# Designing an antibody Fv against Hfq

The target is the RNA chaperone Hfq from a Deltaproteobacteria bacterium.

Target sequence: MERAKINVQDQVLNVSRKERVLVEIQLMGGEKIRGHIQSFDEYCIWLKQEDGKETMVYKHALISLTPQTPILLSKKELSKEGQ

Starting Fv, numbered sequentially along each chain: VH: DVQLQESGPSLVKPSQTLSLTCSVTGDTDDLGPVSWIRKFPGNRLEYMGFVNRSGGAYYNPSLKSRISITRDTSKNQYYLDLNSVTTEDTATYYCANSDLEYWGQGTLVTVSA VL: DIVLTQSPATLSVTPGNSVSLSCRASQSVSSSLHWYQQKSHESPRLLIKYASTLASGIPSRFSGSGSGTDFTLSINSVETEDFGMYFCQQSHKEPLTFGGGTKLEIK

Modelled complex:
């Protein structure tokens, strides 16, 4: 079984968290918030904003998550997560 | 485990650029961003900033106009450049991993005419 | 910037006695407060992460407590190898900052 399930959402979240990348999240209401991903699970992202305020963001309520600097999703990193 | 080691000149003249290299060996898969920290005479520690694998960097605002942190992924090397140094930049400089758990041994840089 | 104030600046102790070192933050850092030991001519060594979690390989005589603004590092039955500088460090808000240190010395 060489093909594992790849969850691009989780890969982006994990690389952004691990590399301490500032992300901008656009919510369904049009509001945007910025912060660093502290952790996440199937339903939620725990985000630490730049003033230190921590916010739980439900994944179902977001439109987009934009890393503010490039991230690298290597095959090596994806292979670890997909296996 | 990961090993970090700083290298560069130990003496720099005022107004010049202080340039240091952090060489990383061992298991780099969980290295994360590499940070630079300095310790002044008198035991004051200052966090200087970091650079991540994609080249994104953060700089302490106190240094923002003078500091550059870069990396070369093919060499597993990370670089600190501090411009326009004065004697107040005399310190021991460390590189460390993202969580500040693994530190290099530190290198003393003296800024003197 | 979040200022971390450590007290006392110097603490003299006879080996075998227990001590507590204080770190006070200028604003809440929640539990994002870490403790380091640094001996002469050595790099900082992580002792406690996130206020109370013992780092790998650190003796259990070290412990940490607190949240918000007031934090304590405790050393139960100080050993001669424990003398040196101790620093707290916060990771709640950038820039990361360190306390001014407490020197633990033999008396």
């Amino acid at each position: 079984m060489e093909r594992a399930k790849i969850n691009v959402q989780d890969q982006v979240l994990n690389v952004s968290r691990k590399e301490r990348v500032l992300v901008e999240i656009q919510l369904m209401g049009g509001e945007k918030i910025r912060g660093h991903i502290q952790s996440f699970d199937e339903y939620c992202i725990w985000l630490k904003q730049e003033d230190g305020k921590e916010t739980m963001v439900y994944k179902h309520a977001l439109i987009s998550l934009t890393p503010q600097t490039p991230i690298l999703l290597s095959k090596k990193e994806l292979s670890k997560e997909g296996q | 485990d990961v090993q970090l080691q700083e290298s560069g000149p130990s003496l720099v003249k005022p107004s010049q650029t202080l340039s240091l290299t952090c060489s990383v060996t061992g298991d780099t898969d969980d290295l994360g961003p590499v940070s630079w920290i300095r310790k002044f005479p008198g035991n004051r520690l200052e966090y200087m900033g970091f650079v991540n694998r994609s080249g994104g960097a953060y700089y302490n605002p106190s240094l923002k106009s003078r500091i550059s942190i870069t990396r070369d992924t093919s060499k597993n090397q990370y670089y600190l450049d501090l411009n326009s140094v004065t004697t107040e930049d005399t310190a021991t400089y460390y590189c460390a991993n993202s969580d500040l758990e693994y530190w290099g041994q530190g290198t003393l840089v003296t800024v003197s005419a | 910037d979040i200022v971390l104030t450590q007290s006392p600046a110097t603490l003299s102790v006879t080996p075998g006695n227990s001590v507590s070192l204080s770190c006070r933050a200028s604003q809440s850092v929640s539990s994002s407060l870490h403790w380091y030991q640094q001996k002469s001519h050595e790099s900082p060594r992580l002792l406690i992460k996130y206020a109370s979690t013992l780092a790998s390989g650190i003796p259990s005589r070290f412990s940490g407590s607190g949240s918000g603004t007031d934090f304590t590092l405790s050393i139960n039955s100080v050993e001669t190898e424990d003398f040196g500088m101790y620093f707290c460090q916060q990771s709640h808000k950038e820039p990361l900052t360190f306390g001014g240190g407490t020197k633990l010395e033999i008396k």

All structures and outcomes here are model predictions, and none comes from an experiment.

## Step 1

VH Pro33Ser + VH Arg53Tyr + VL Glu94Trp is inferior by the score to the starting design, which remains the template. In the template, VH Pro33 rests against Hfq Glu19 and Arg20, VH Arg53 contacts that same glutamate, and VL Glu94 forms a salt bridge with the arginine. The variant cannot be placed reliably. Lost charge complementarity is a plausible cause, but no mutation is isolated.

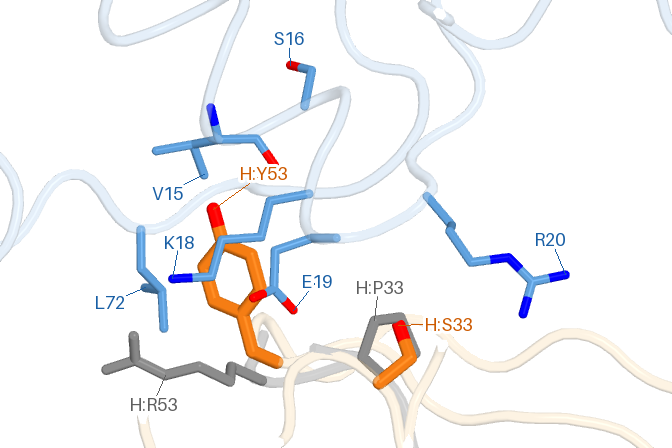
VH Arg53Tyr and Pro33Ser are overlaid on the template pose near Hfq Glu19 and Arg20, with old side chains gray, new ones orange and target residues blue. The close-ups each come from a single predicted structure, whose polar contacts are dashed; the text follows the consensus of the predictions, so the two can differ.

## Step 2

The calculation disfavors VH Asp29Ser + VH Phe50Gln + VL Ser91Arg. VH Phe50 normally lies against Hfq Arg20, the VL Ser91 backbone hydrogen-bonds to Hfq Lys48, and VH Asp29 is peripheral. The new pose is uncertain. Removing an aromatic face from the arginine may hurt, as may adding positive charge near the lysine.

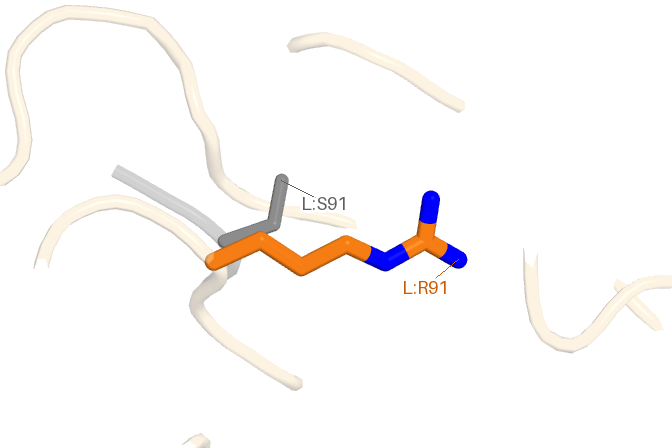
VL Ser91Arg is shown, with no target residue near enough to draw.

## Step 3

VH Asp30Arg + VH Arg53Gly scores as inferior to the template. The first mutation reverses a charge paired with Hfq Lys18, and the second removes a side chain lying along Hfq Glu19. Either could spoil the match to this helix, though there is no dependable pose to check.

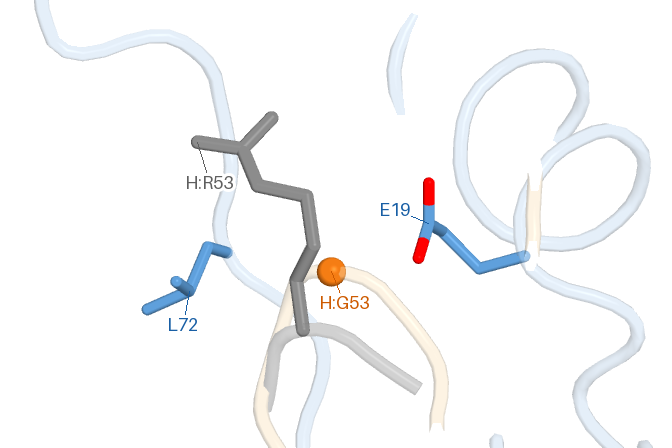
VH Arg53Gly appears with Hfq Glu19 and Leu72.

## Step 4

VH Asp30Glu + VL His92Glu is disfavored by the calculation. VH Asp30 pairs with Hfq Lys18 in the template, while VL His92 touches Hfq Gly52 and bonds through its backbone to Hfq Lys48. The new contacts are unresolved. The longer VH acid may fit its salt bridge poorly, or the VL acid may be repelled by Hfq Glu54.

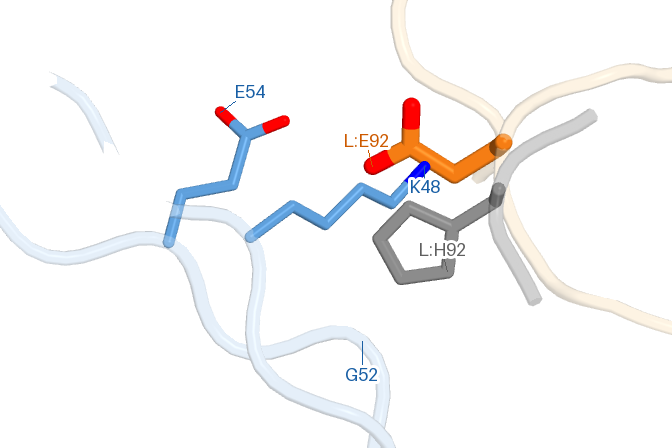
VL His92Glu is drawn beside Hfq Lys48, Gly52 and Glu54.

## Step 5

VH Arg53Asn + VL Leu96Trp leaves the score essentially unchanged, so the template stays. VH Asn53 retains the contacts with Hfq Glu19 and adds a hydrogen bond to it. VL Trp96 reaches Hfq Arg20, where leucine had no stable contact, and VH Tyr47 hydrogen-bonds to that arginine. Loss of the salt bridge between VH Asp30 and Hfq Lys18 may offset these gains.

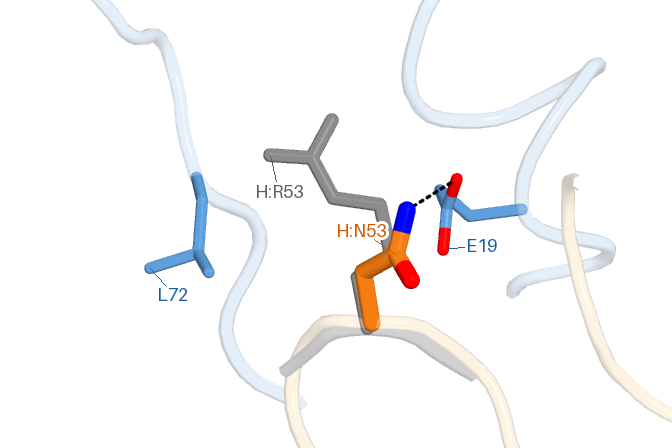
VH Arg53Asn is shown near Hfq Glu19 and Leu72.

## Step 6

VH Pro33Ala + VL Lys93Leu is superior by the score and becomes the template. VH Ala33 still meets Hfq Glu19 and Arg20 and adds a main-chain hydrogen bond with the Hfq Lys18 backbone, probably using the amide hydrogen that proline lacks. VL Leu93 gives up the lysine's contact with Hfq Asp51 and only grazes the target.

Elsewhere, VH Tyr47 hydrogen-bonds to Hfq Arg20, VH Ser98 meets Hfq Lys18, and VH Asp99 pairs with Hfq Arg17, while VH Ser54 leaves Hfq Leu72. The new backbone bond is an attractive explanation, but neither mutation is tested alone.

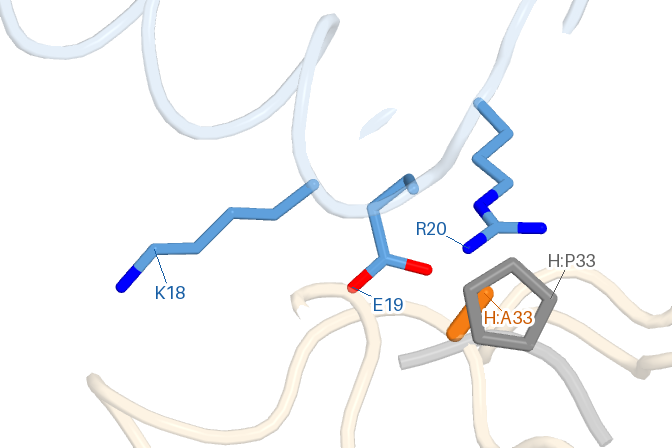
VH Pro33Ala appears beside Hfq Lys18, Glu19 and Arg20.

## Step 7

With VH Ala33Leu + VH Ala57Pro, the design is inferior by the score. VH Ala33 sits close against Hfq Lys18 to Arg20, whereas VH Ala57 has no lasting target contact. No trustworthy pose emerges. Leucine may crowd the backbone bond, or proline may distort CDR-H2.

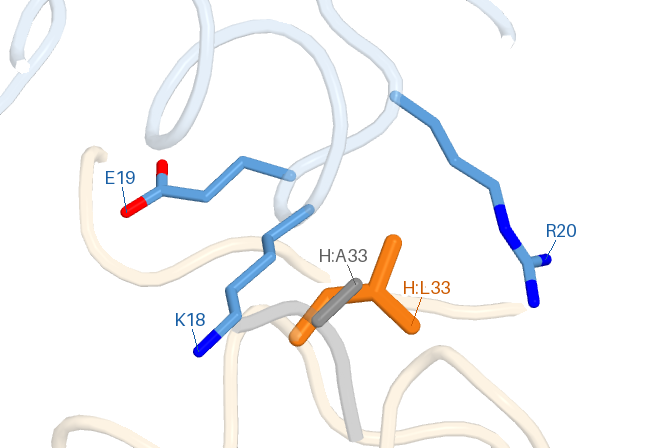
VH Ala33Leu is drawn with Hfq Lys18, Glu19 and Arg20.

## Step 8

The calculation strongly disfavors VH Asp27Leu + VH Ser35Tyr. Leucine cannot keep the salt bridge from VH Asp27 to Hfq Lys76, and tyrosine puts a large ring where VH Ser35 just brushes Hfq Arg20. With the variant's placement uncertain, lost charge pairing and crowding are only possible explanations.

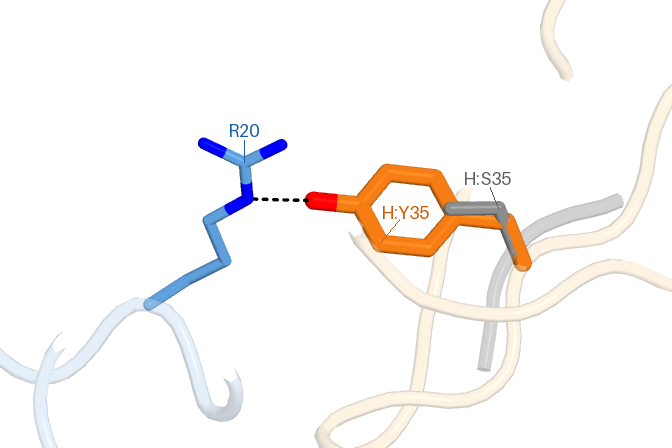
VH Ser35Tyr is shown next to Hfq Arg20.

## Step 9

VH Ser35Asn + VH Phe50Tyr + VL Tyr50Arg scores about level with the template and is not kept. VH Asn35 turns a faint contact with Hfq Arg20 into a hydrogen bond, and VH Tyr50 keeps a ring against that arginine. VL position 50 trades a glancing contact with Hfq Gln38 for one with Hfq Gln83. The added bond brings no evident net benefit.

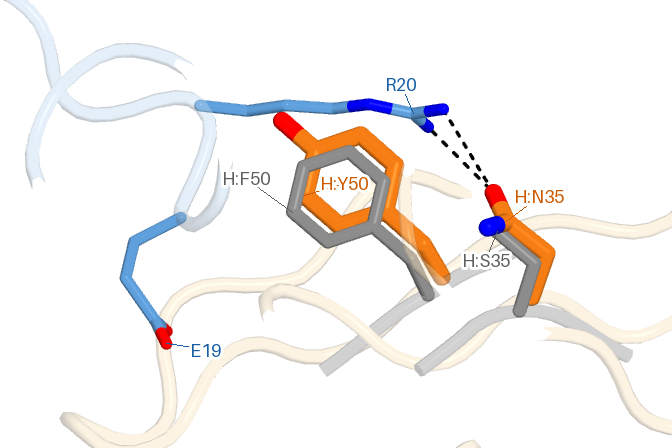
VH Phe50Tyr and Ser35Asn appear with Hfq Glu19 and Arg20.

## Step 10

VH Phe50Leu + VH Asp99Tyr is far inferior by the score. It removes both the ring against Hfq Arg20 and the acid paired with Hfq Arg17, and the model cannot settle on a pose. As in step 2, losing the aromatic residue at VH 50 may matter, although again it does not change alone.

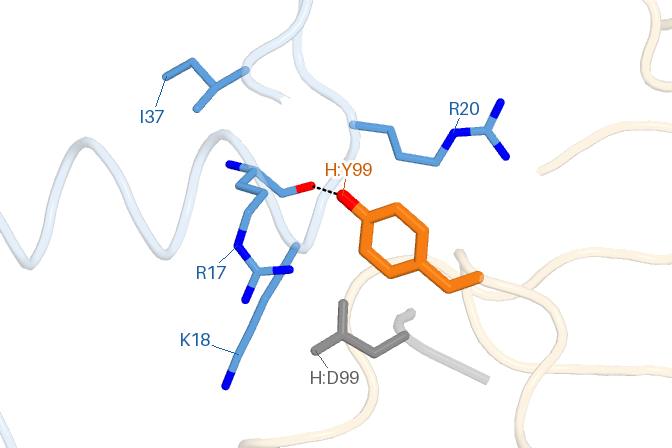
VH Asp99Tyr is drawn near Hfq Arg17, Lys18, Arg20 and Ile37.

## Step 11

The calculation neither favors nor disfavors VH Ser54Phe + VL His92Ser, and the template stands. Where VH Ser54 skims Hfq Thr69 and Pro70, phenylalanine lies against Hfq Val15, Glu19, Val21, Ile71 and Leu72. VL Ser92 preserves the backbone bond to Hfq Lys48. Other gains include a salt bridge from VH Asp29 to Hfq Lys76. These richer contacts do not explain the flat result.

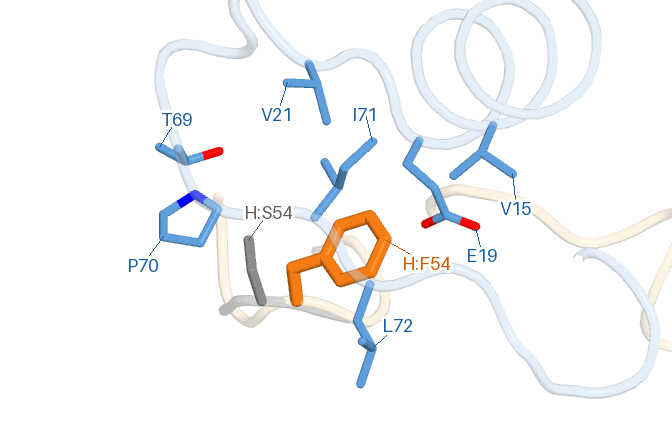
VH Ser54Phe is shown with Hfq Val15, Glu19, Val21 and Thr69 to Leu72.

## Step 12

VH Asn52Gln + VL Ser32Tyr is strongly favored by the calculation and becomes the template. VH Gln52 keeps the asparagine's contacts with Hfq Glu19 and, being one methylene longer, also hydrogen-bonds to Hfq Thr69 and the Hfq Arg20 backbone. VL Ser32 hardly reaches Hfq Glu54, but tyrosine lies across target residues Gln38, Lys48 and Glu54 and hydrogen-bonds to Trp46 and Glu54.

VL His92 also regains Hfq Gly52, while VH Ser98 loses its packing against Hfq Lys18. Both new side chains seem to span gaps while offering polar tips to a polar surface, and their contributions cannot be separated.

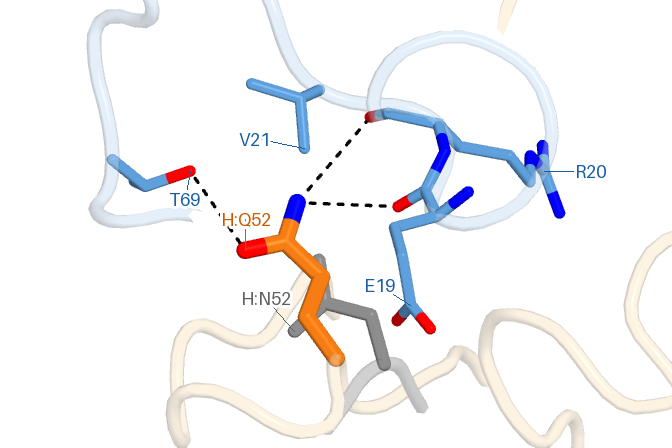
VH Asn52Gln appears among Hfq Glu19, Arg20, Val21 and Thr69.

## Step 13

By the score, VH Ser54Pro + VH Ser98Ile + VL Tyr32Lys is far inferior. In the template, VH Ser54 and Ser98 hydrogen-bond to the backbones of Hfq Pro70 and Lys18, respectively. Both hydroxyls go, and the broad VL Tyr32 ring gives way to a positive charge near Hfq Lys48. Any of these could be costly, and the resulting pose is unreliable.

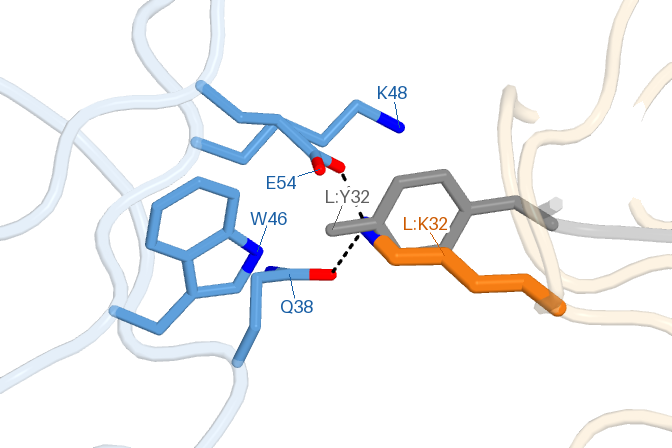
VL Tyr32Lys is drawn with Hfq Gln38, Trp46, Lys48 and Glu54.

## Step 14

VH Asp29Pro + VH Phe50Tyr + VH Ser98Thr is heavily disfavored by the calculation. Yet VH positions 29 and 98 keep their hydrogen bonds with Hfq Lys18, and threonine adds packing there. VH Tyr50 stays against Hfq Arg20 and gains a bond to its backbone. The contacts do not account for the drop. Since VH Tyr50 is tolerated in step 9, on an earlier template, loop strain from proline or threonine is one possibility.

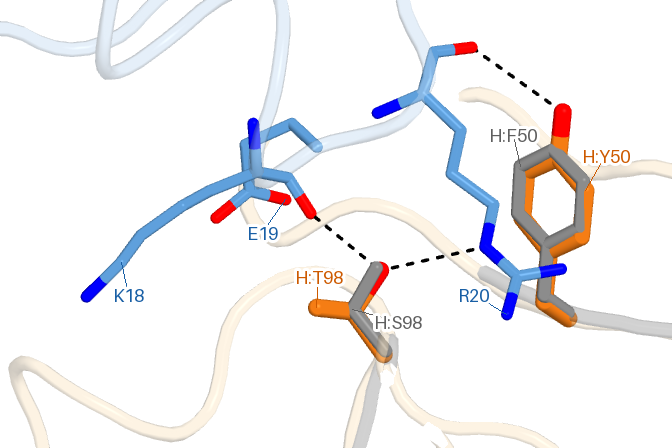
VH Ser98Thr and Phe50Tyr are shown beside Hfq Lys18, Glu19 and Arg20.

## Step 15

VH Gly32Leu + VH Ala33Ser + VL Ser91Pro scores as much inferior to the template. VH Gly32 lightly contacts Hfq Lys18 and Glu19, while the backbones of VH Ala33 and VL Ser91 bond to Hfq Lys18 and Lys48, respectively. The variant's position is unclear. Replacing a flexible glycine or introducing a rigid proline could reshape the loops presenting those bonds.

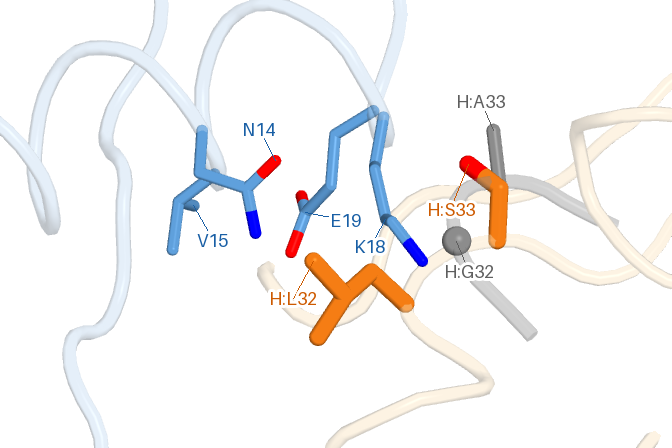
VH Ala33Ser and Gly32Leu appear near Hfq Asn14, Val15, Lys18 and Glu19.

## Step 16

The calculation favors VH Ser54Ala + VL His92Leu + VL Leu96Trp, and all three are kept. VH Ala54 gives up the hydrogen bond to Hfq Pro70 but extends its nonpolar contact to Hfq Ile71 and Leu72. VL Leu92 retains the histidine's contacts and also lies along Hfq Lys48. VL Trp96 rests against Hfq Arg20, which leucine scarcely reaches. Better packing probably contributes, but no single mutation earns the credit, and VL Leu96Trp also belongs to the neutral pair in step 5.

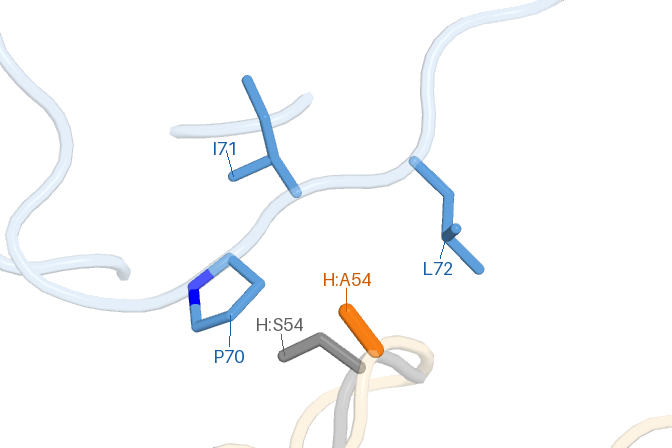
VH Ser54Ala is drawn beside Hfq Pro70, Ile71 and Leu72.

## The best design

The step 16 design is the best overall and far superior to the start by the score. It carries VH Pro33Ala + Asn52Gln + Ser54Ala and VL Ser32Tyr + His92Leu + Lys93Leu + Leu96Trp, and its interface is predicted with confidence.

Final sequence: VH: DVQLQESGPSLVKPSQTLSLTCSVTGDTDDLGAVSWIRKFPGNRLEYMGFVQRAGGAYYNPSLKSRISITRDTSKNQYYLDLNSVTTEDTATYYCANSDLEYWGQGTLVTVSA VL: DIVLTQSPATLSVTPGNSVSLSCRASQSVSSYLHWYQQKSHESPRLLIKYASTLASGIPSRFSGSGSGTDFTLSINSVETEDFGMYFCQQSLLEPWTFGGGTKLEIK

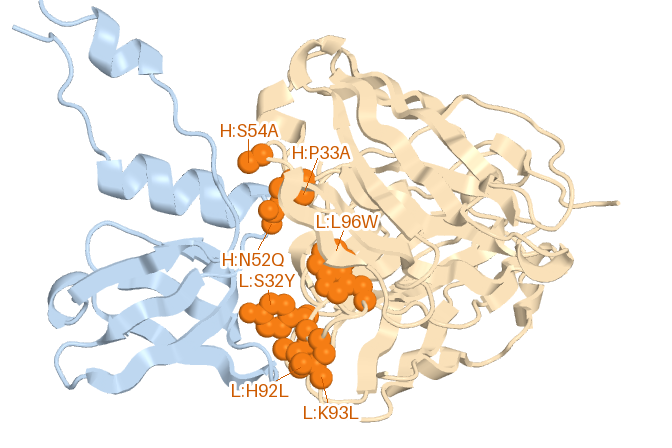
The final complex shows Hfq in pale blue and the Fv in pale orange, with side chains that differ from the start as orange spheres.

## What this target wants

Around Hfq Lys18 and Glu19, the predictions favor a close approach, with hydrogen bonds from the backbones of VH 29, 33 and 53 and from the VH Ser98 side chain. Small alanine suits VH 33. The longer amide of glutamine at VH 52 links this region to Hfq Thr69, and alanine at VH 54 suffices for the nonpolar Hfq stretch from Pro70 to Leu72.

For Hfq Arg20, the favored surroundings are aromatic and acidic: rings at VH 50 and VL 96, a hydrogen bond from VH Tyr47, and a salt bridge from VL Glu94.

Around Hfq Lys48 and Glu54, the predictions favor a hydrogen-bonding aromatic at VL 32, backbone bonds from VL 91 and 92, and leucines at VL 92 and 93.

They disfavor variants that remove salt-bridging acids, lose the VH 50 ring, put bulky residues at VH 32, 33 or 35, add charge at VL 32, 91 or 92, or introduce proline into the loops. Every step combines mutations, so these preferences are inferences, and extra contacts alone do not ensure better predicted binding.